# Minibinder mutations against an NADH dehydrogenase subunit

The target is the 30 kDa subunit of NADH dehydrogenase (ubiquinone) from Methanoregulaceae, or possibly one domain of it. Its binding site combines helical and loop residues, many of them aromatic, with a few charged side chains among them.

Target sequence: MVLDQQTTIPISIDELVARTAQLKNDGCRLVQIGCTQVGDDFEINYVFDKDFVLTNLRITVKQDTIIPSVSGVFFGAFVYENEIHDLYGITVKGMNIDFNGHFYRTTVKHPFTVTVTKGGEE

The starting design is a 75-residue minibinder: QLLYKLETVADVLREFISNFDGITLEVVRKGGYAYLIFTNKNGDILRIRVPDGKKITPAQQRNMLREVVDWVESQ

Modelled complex:
Amino acid sequence: MVLDQQTTIPISIDELVARTAQLKNDGCRLVQIGCTQVGDDFEINYVFDKDFVLTNLRITVKQDTIIPSVSGVFFGAFVYENEIHDLYGITVKGMNIDFNGHFYRTTVKHPFTVTVTKGGEE
Amino acid sequence: QLLYKLETVADVLREFISNFDGITLEVVRKGGYAYLIFTNKNGDILRIRVPDGKKITPAQQRNMLREVVDWVESQ
Repeated sequence: MVLDQQTTIPISIDELVARTAQLKNDGCRLVQIGCTQVGDDFEINYVFDKDFVLTNLRITVKQDTIIPSVSGVFFGAFVYENEIHDLYGITVKGMNIDFNGHFYRTTVKHPFTVTVTKGGEE
Repeated sequence: QLLYKLETVADVLREFISNFDGITLEVVRKGGYAYLIFTNKNGDILRIRVPDGKKITPAQQRNMLREVVDWVESQ
């Protein structure tokens, strides 16, 4: 049985890129970036793995916060960053590949942030 | 929750691969399946198989794109 070793580190947005770069330099891979709405806040979790040890960098932002992209550090981060923008309306600046809101083709812009309850609970 | 036709998903994937020289996507329908066939200029192939007519969730689209990204990076 392998003990679960995971650490969640709340950080400021100003630390995000530098901390991500540190984790890459330490040999981590980016597992995913997830966003959860908690009240009026959005918790964005950047999950990294090295040798089955998980590290989660967490920022807490408002919808109108502009977040620096980490796609300059981890190429594939743009996938999750475009998803977050399209679903939650949060601006991610500096993505290496930017679908300009067309990653998820929908008739309702940012459906998870609309006051209709059926689309905003994931 | 929106469900996408395969053609819509293929457009997103084509937009991604347009950032790279020599990568093409062909959609082939055969035997009740749709095959998304990516080929690079070295002739390496990635195949993604989907039941023909299957509607695709946003999460499935993201996962398909991630697989293509990983394939591109492995080159």

The binder meets the site mainly through two helices. Helix 1 lies against target Ile97, Phe99, Phe103 and Arg105, helix 2 covers target Val79, Tyr80, Glu83 and Tyr104, and both reach target Phe75 and Phe78.

None of these binders has been made or tested; all structures and binding effects are computed. Each mutant is built on and compared with the current lead, the best design up to that point, which at first is the starting design. Mutations always refer to the binder.

Mutant 1. The mutation p.Tyr4Glu replaces a loop tyrosine that rests against target Tyr104 and Arg105 and hydrogen-bonds to the latter's backbone. Seemingly, this mutant's predicted affinity is lower than that of the current lead. The complex cannot be modelled reliably, but a likely cost is the exchange of a broad aromatic face for a charged group that prefers water.

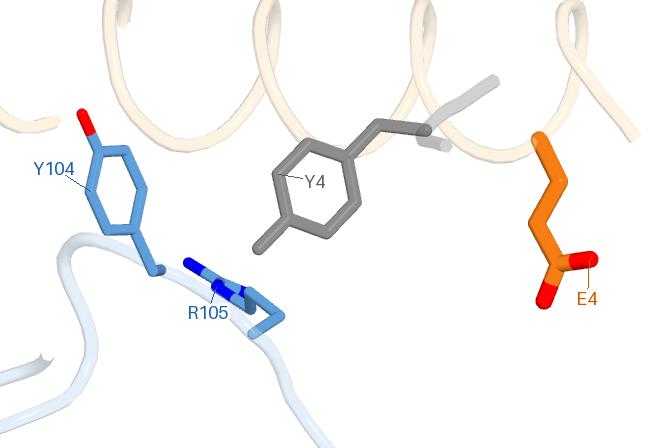
The mutation p.Tyr4Glu is overlaid on the earlier pose, with the old side chain gray, the new one orange, and target Tyr104 and Arg105 blue. Here and below, any dashes link polar atoms that lie close in one sampled model; only those that persist from model to model count as bonds in the text.

Mutant 2. In helix 2, p.Gln61Tyr changes a glutamine that touches target Tyr104 and hydrogen-bonds to the backbone of target Phe103. The mutant's predicted grip on the target is far looser than before. No dependable pose emerges. A long, rigid tyrosine probably cannot place a hydrogen-bonding group where the glutamine amide sits.

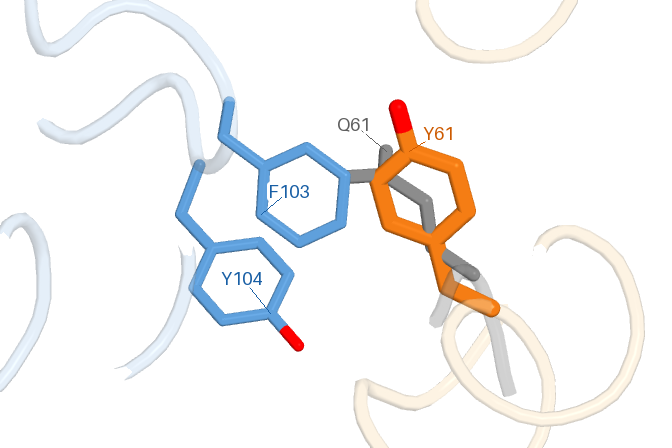
The mutation p.Gln61Tyr is overlaid on the earlier pose beside target Phe103 and Tyr104.

Mutant 3. The combination p.Thr8Trp/p.Arg62Asp/p.Leu65Val alters both helices. Binder Thr8 touches target Arg105, binder Arg62 lies on target Val79 and Tyr80 and forms a salt bridge with Glu83, and binder Leu65 meets target Val79, Phe99 and Phe103. So, against the current lead, this mutant is predicted to bind far more weakly. Its placement is uncertain. Aspartate could repel target Glu83, although the three effects cannot be separated.

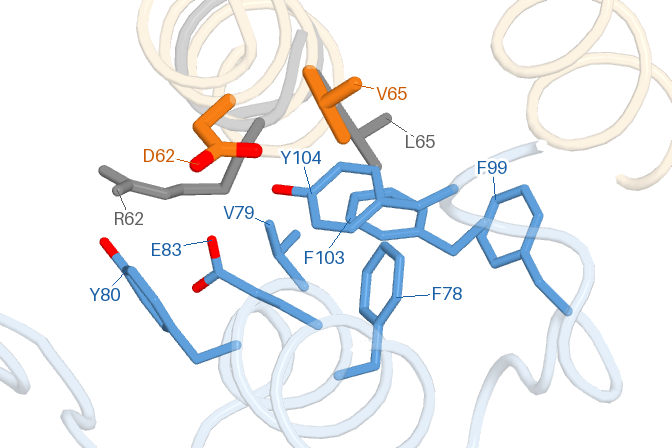
The mutations p.Arg62Asp/p.Leu65Val are overlaid on the earlier pose near target Val79, Tyr80, Glu83, Phe99 and Phe103.

Mutant 4. In helix 1, p.Val12Thr replaces a valine nestled against target Phe99 and Phe103. In this mutant, predicted recognition of the target is poorer than in the current lead. The new contacts are uncertain, but threonine has nearly the shape of valine, which suggests that its hydroxyl is unwelcome beside two nonpolar rings.

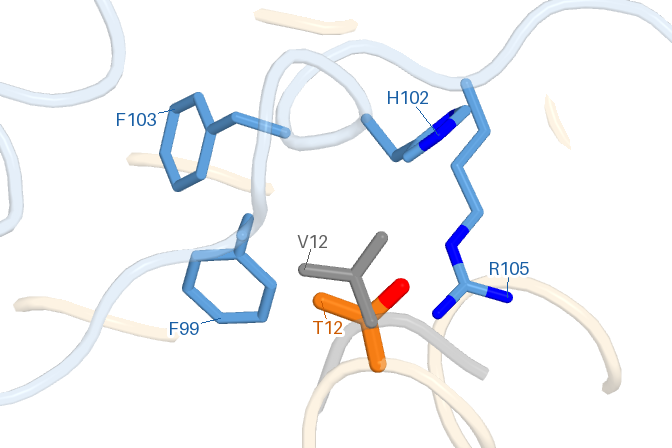
The mutation p.Val12Thr is shown with target Phe99, His102, Phe103 and Arg105.

Mutant 5. One helical turn further on, p.Phe16Ser changes a residue that sits among target Phe75, Phe78 and Ile97. Computed affinity appears lower than the current lead's. There is no trustworthy pose to inspect, but small, polar serine presumably leaves this hydrophobic patch uncovered.

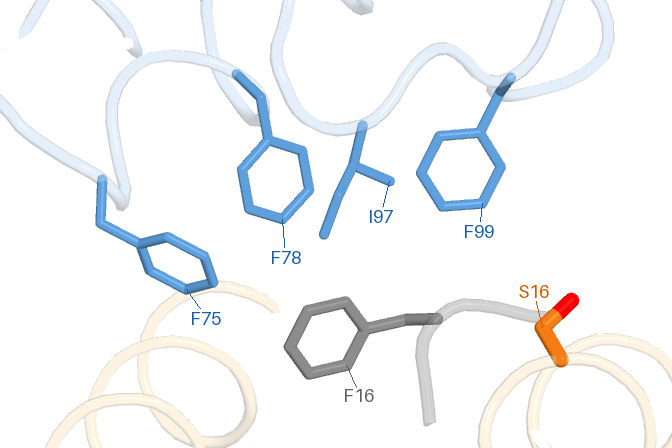
The mutation p.Phe16Ser is overlaid on the earlier pose among target Phe75, Phe78, Ile97 and Phe99.

Mutant 6. Next comes p.Leu2Met/p.Arg66Glu/p.Glu73Val. The binder's loop residue Leu2 touches target Thr106, while in helix 2 its Arg66 grazes target Gly76 and Tyr80 and its Glu73 leans on target Phe75. The modelled grip is much looser than before. No clear binding geometry results, and the old contacts do not reveal which mutation is responsible.

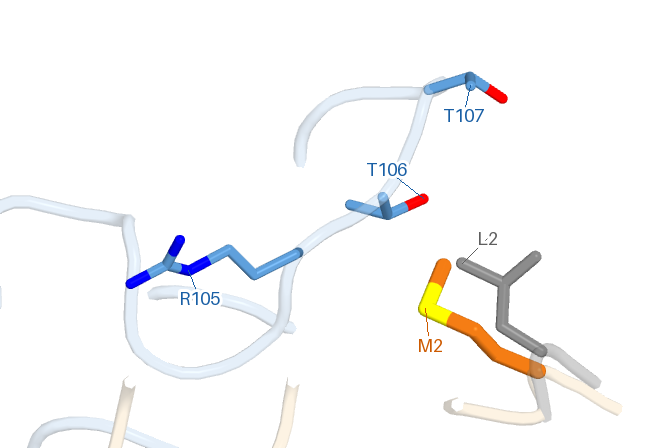
The mutation p.Leu2Met is overlaid on the earlier pose near target Arg105, Thr106 and Thr107.

Mutant 7. The mutation p.Tyr4Phe removes only the hydroxyl of the loop tyrosine, which contacts target Tyr104 and Arg105 and bonds to the Arg105 backbone. So, set against the current lead, the mutant is predicted to bind far more tightly, and it becomes the lead. Binder Phe4 keeps only the contact with target Tyr104. Elsewhere, binder Leu65 gains target Phe78, and binder Asn19 loses target Ile97. Taken with p.Tyr4Glu, this suggests that the position suits a nonpolar ring and that the hydrogen bond does not repay the cost of taking a hydroxyl out of water.

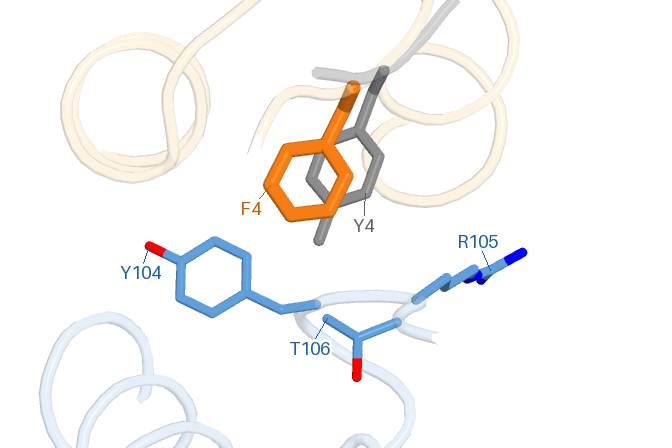
The mutation p.Tyr4Phe is shown with target Tyr104, Arg105 and Thr106.

Mutant 8. With binder Phe4 retained, the mutations are p.Val12Gly/p.Leu65Ile/p.Arg66Asn. In the current lead, Val12 touches target Phe99, Phe103 and Arg105, and Leu65 touches target Phe78, Val79 and Phe103. Its Arg66 meets target Gly76 and Tyr80 and hydrogen-bonds to the Gly76 backbone. Predicted recognition is far poorer than in the lead. Without a reliable pose the cause stays open, though glycine both removes a packing side chain and tends to destabilize helices.

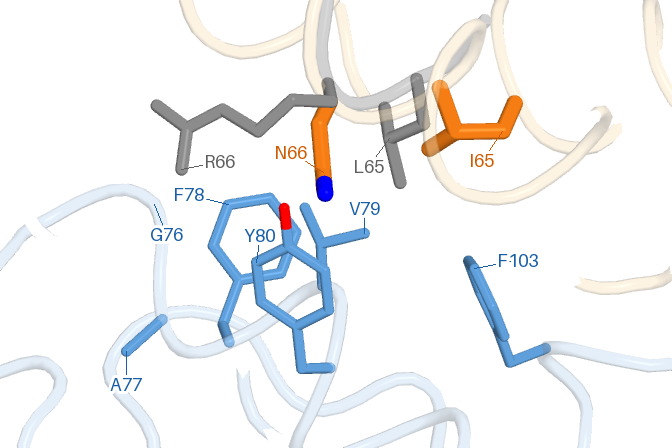
The mutations p.Leu65Ile/p.Arg66Asn are overlaid on the earlier pose near target Gly76, Phe78, Val79, Tyr80 and Phe103.

Mutant 9. The single mutation p.Arg66Leu replaces that same arginine, which lies against target Gly76 and Tyr80 and bonds to the backbone there. Seemingly, predicted affinity is higher than the current lead's, and the mutation is carried forward. The binder shifts, with its Leu66 settling on target Val79 and Tyr80. A compact hydrophobic side chain probably matches these neighbors better than a long, charged one.

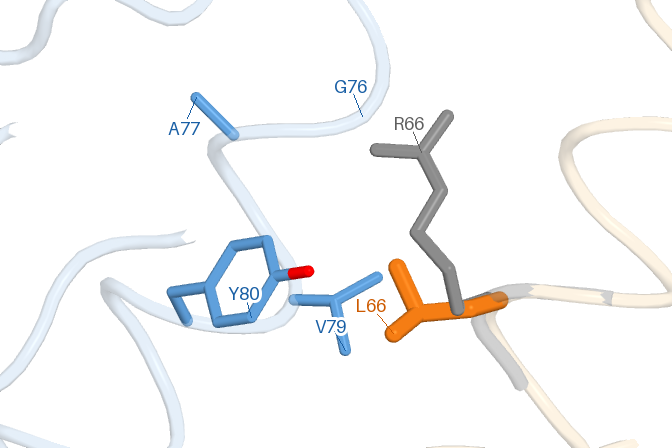
The mutation p.Arg66Leu is shown with target Gly76, Ala77, Val79 and Tyr80.

Mutant 10. The combination p.Glu15Phe/p.Arg62Asn/p.Glu73Met replaces three charged residues. Binder Glu15 touches target Phe99 and forms a salt bridge with Arg105, binder Arg62 pairs with target Glu83 beside Val79 and Tyr80, and binder Glu73 touches target Phe75. The predicted grip is far looser than before. The binder adopts a different pose, in which its Asn62 meets target Ile97 and its Phe15 and Met73 find no lasting partner. Losing both salt bridges may remove what orients the helices.

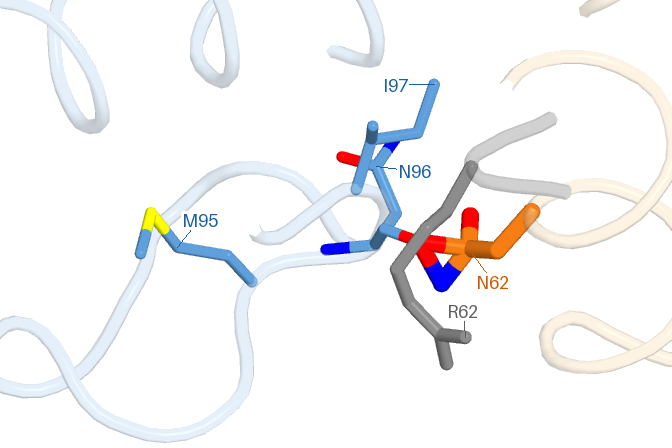
The mutation p.Arg62Asn is shown near target Met95, Asn96 and Ile97, with the old binder overlaid on the new pose.

Mutant 11. Here the mutations are p.Asn19Tyr/p.Pro58Ile/p.Gln61Leu. In the current lead, Asn19 again touches target Ile97. Binder Pro58 and Gln61 both rest on target Tyr104, the proline hydrogen-bonding to it through its own backbone and the glutamine bonding to the backbone of target Phe103. So, relative to the lead, the mutant is expected to bind much more weakly. The new side chains keep those packing partners, and binder Ile58 adds target Leu87, but both hydrogen bonds vanish. The pose shifts, bringing binder Phe20 onto target Phe75 while binder Phe4, Thr8 and Val12 each lose a contact. The missing bonds are a plausible cause, consistent with p.Gln61Tyr.

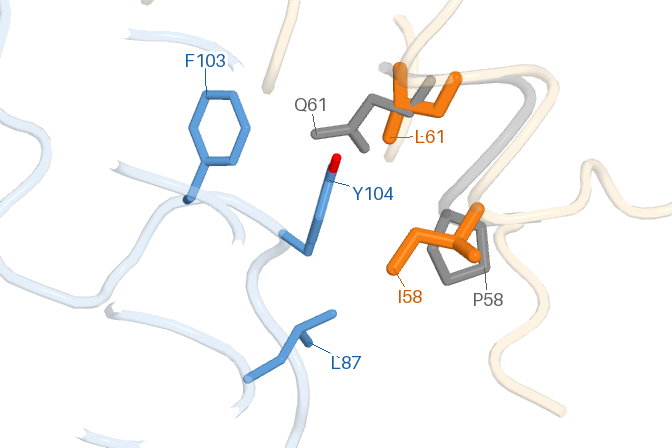
The mutations p.Pro58Ile/p.Gln61Leu are shown with target Leu87, Phe103 and Tyr104.

Mutant 12. The mutation p.Arg62Phe changes only the arginine that lies across target Val79 and Tyr80 and pairs with Glu83. In this mutant, computed recognition is far poorer than in the current lead. No convincing pose is found. Arginine offers a hydrocarbon stem and a positive tip, and a ring can probably stand in for the stem at most.

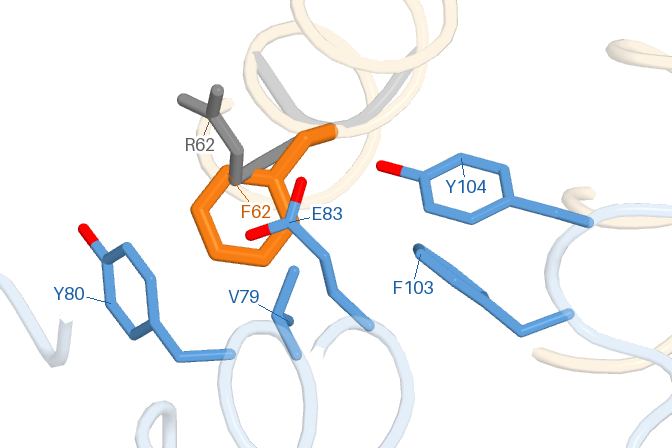
The mutation p.Arg62Phe is overlaid on the earlier pose near target Val79, Tyr80 and Glu83.

Mutant 13. Now p.Leu65Ile appears alone, replacing a leucine surrounded by target Phe78, Val79, Phe99 and Phe103. Predicted affinity appears far lower than the current lead's. In a shifted pose, binder Ile65 keeps only target Val79 and Phe103, while binder Phe20 reaches target Phe75. Isoleucine branches at the beta carbon, next to the backbone, and that bulk may fit badly where the helix presses against the target.

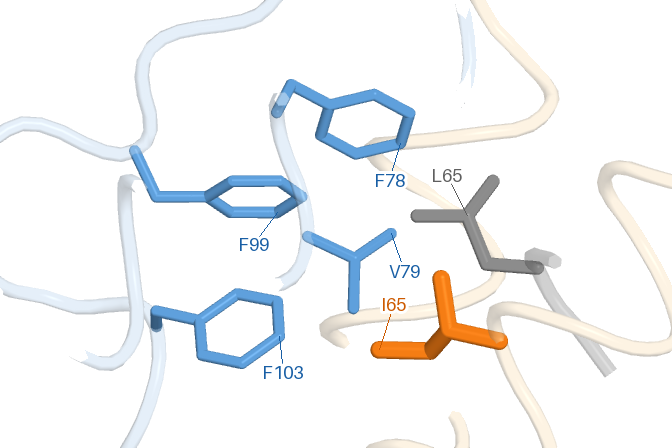
The mutation p.Leu65Ile is shown with target Phe78, Val79, Phe99 and Phe103.

Mutant 14. The mutation p.Arg62Tyr puts a hydroxyl-bearing ring in place of the arginine that contacts target Val79, Tyr80 and Glu83. The mutant's modelled grip is far looser than before. Its contacts cannot be assigned with confidence. Every replacement here, whether aspartate, asparagine, phenylalanine or tyrosine, lacks a positive charge, which points to the salt bridge as the missing feature.

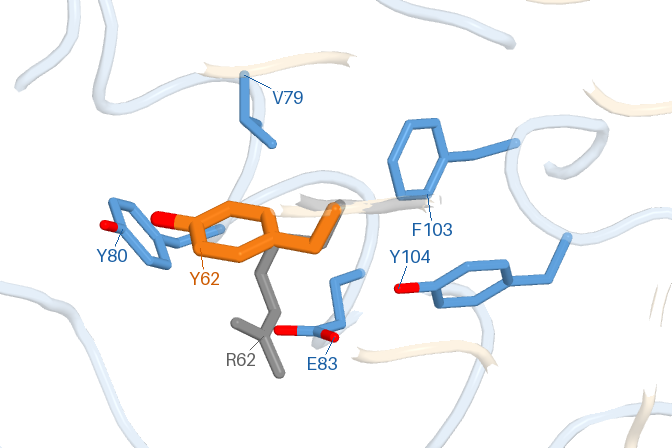
The mutation p.Arg62Tyr is overlaid on the earlier pose near target Val79, Tyr80 and Glu83.

Mutant 15. The mutation p.Leu66Tyr enlarges the side chain resting on target Val79 and Tyr80. So, compared with the current lead, the mutant is predicted to bind far more weakly. Binder Tyr66 keeps both partners and adds target Gly76, so the contacts alone do not explain the result. The pose shifts, perhaps because the ring needs more room than is available.

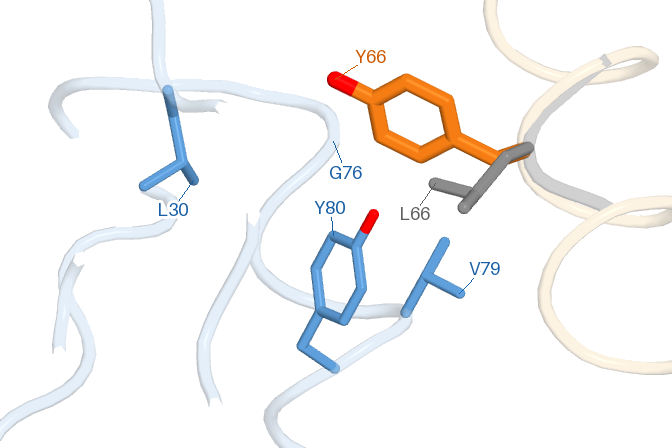
The mutation p.Leu66Tyr is shown with target Leu30, Gly76, Val79 and Tyr80.

Mutant 16. The mutation p.Phe16Tyr adds a hydroxyl to the ring lodged among target Phe75, Phe78 and Ile97. Predicted recognition is much poorer than in the current lead, and no reliable pose remains. Serine and tyrosine differ greatly in size but share a hydroxyl, so this patch probably tolerates polar groups poorly.

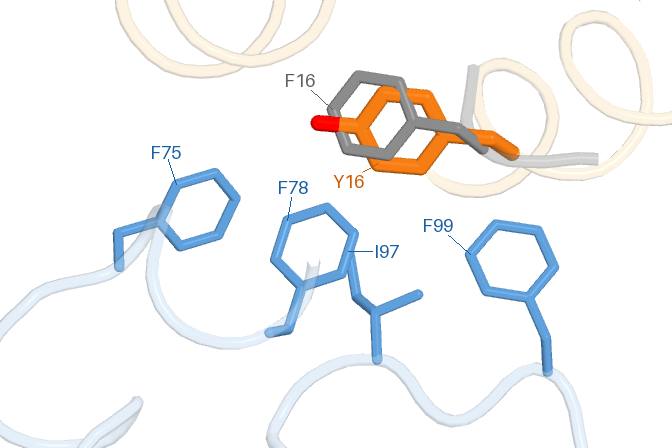
The mutation p.Phe16Tyr is overlaid on the earlier pose among target Phe75, Phe78, Ile97 and Phe99.

Mutant 17. In p.Asn19Tyr/p.Asp44Asn/p.Leu65Met, the outgoing Asn19 touches target Ile97, Asp44 sits in the binder's third strand without any persistent target contact, and Leu65 meets target Phe78, Val79, Phe99 and Phe103. Seemingly, computed affinity is higher than the current lead's, and all three mutations are kept. The pose shifts, with binder Tyr19 on target Ile97, binder Met65 on target Val79 and Phe103, and binder Asn44 still unengaged. Methionine has the same partners as isoleucine in mutant 13, so the contacts do not explain the gain. Its flexible, unbranched chain may fit better, or the tyrosine may cover target Ile97 more fully, but no single mutation can take the credit.

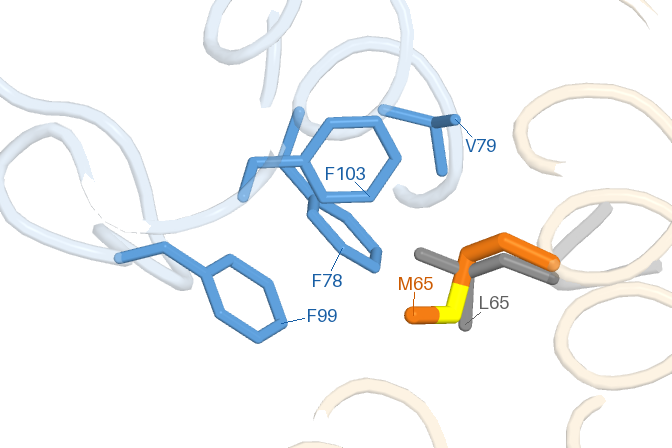
The mutation p.Leu65Met is shown with target Phe78, Val79, Phe99 and Phe103.

Mutant 18. The mutation p.Val12Gln replaces the valine that touches target Phe99, Phe103 and Arg105. The predicted grip is far looser than before. Binder Gln12 keeps both rings and adds a hydrogen bond to the backbone of target Phe103, but it loses target Arg105, and binder Phe16 loses target Phe75. As with threonine, a polar group seems ill-suited here, even when it finds a bonding partner.

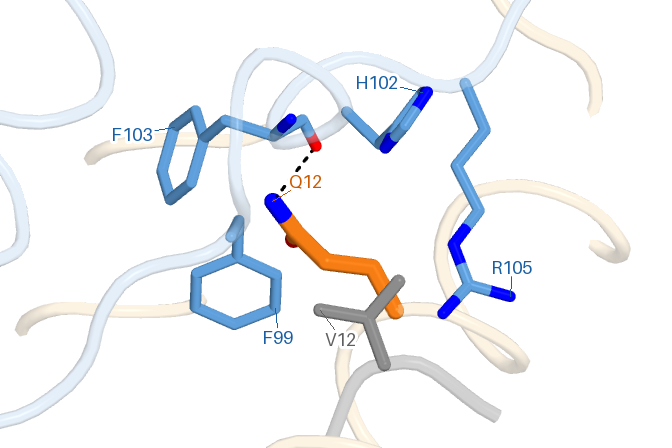
The mutation p.Val12Gln is shown with target Phe99, His102, Phe103 and Arg105.

The best design overall is mutant 17, which carries p.Tyr4Phe/p.Asn19Tyr/p.Asp44Asn/p.Leu65Met/p.Arg66Leu. It is predicted to bind far better than the starting design, and its interface is modelled with confidence.

Final sequence: QLLFKLETVADVLREFISYFDGITLEVVRKGGYAYLIFTNKNGNILRIRVPDGKKITPAQQRNMMLEVVDWVESQ

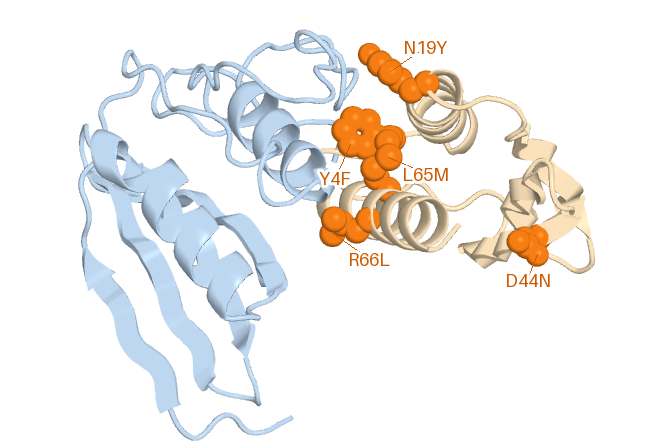
The final complex is shown with the target pale blue, the binder pale orange, and the side chains that differ from the start as orange spheres.

For this target, the predictions favor a closely fitted, nonpolar core on the binder: phenylalanine at position 4 against target Tyr104, valine at 12 against target Phe99 and Phe103, phenylalanine at 16 among target Phe75, Phe78 and Ile97, and leucine at 66 on target Val79 and Tyr80. Position 65 suits leucine or methionine against target Val79 and Phe103, although methionine, like tyrosine at 19, is supported only in combination.

Around that core, they favor keeping binder Arg62 paired with target Glu83 and binder Gln61 bonded to the backbone of target Phe103. The bonds from binder Glu15 to target Arg105 and from binder Pro58 to target Tyr104 may also matter, but neither residue is changed alone. The predictions argue against polar groups at binder positions 4, 12 and 16, loss of the positive charge at 62, beta branching at 65, and a bulky ring at 61 or 66.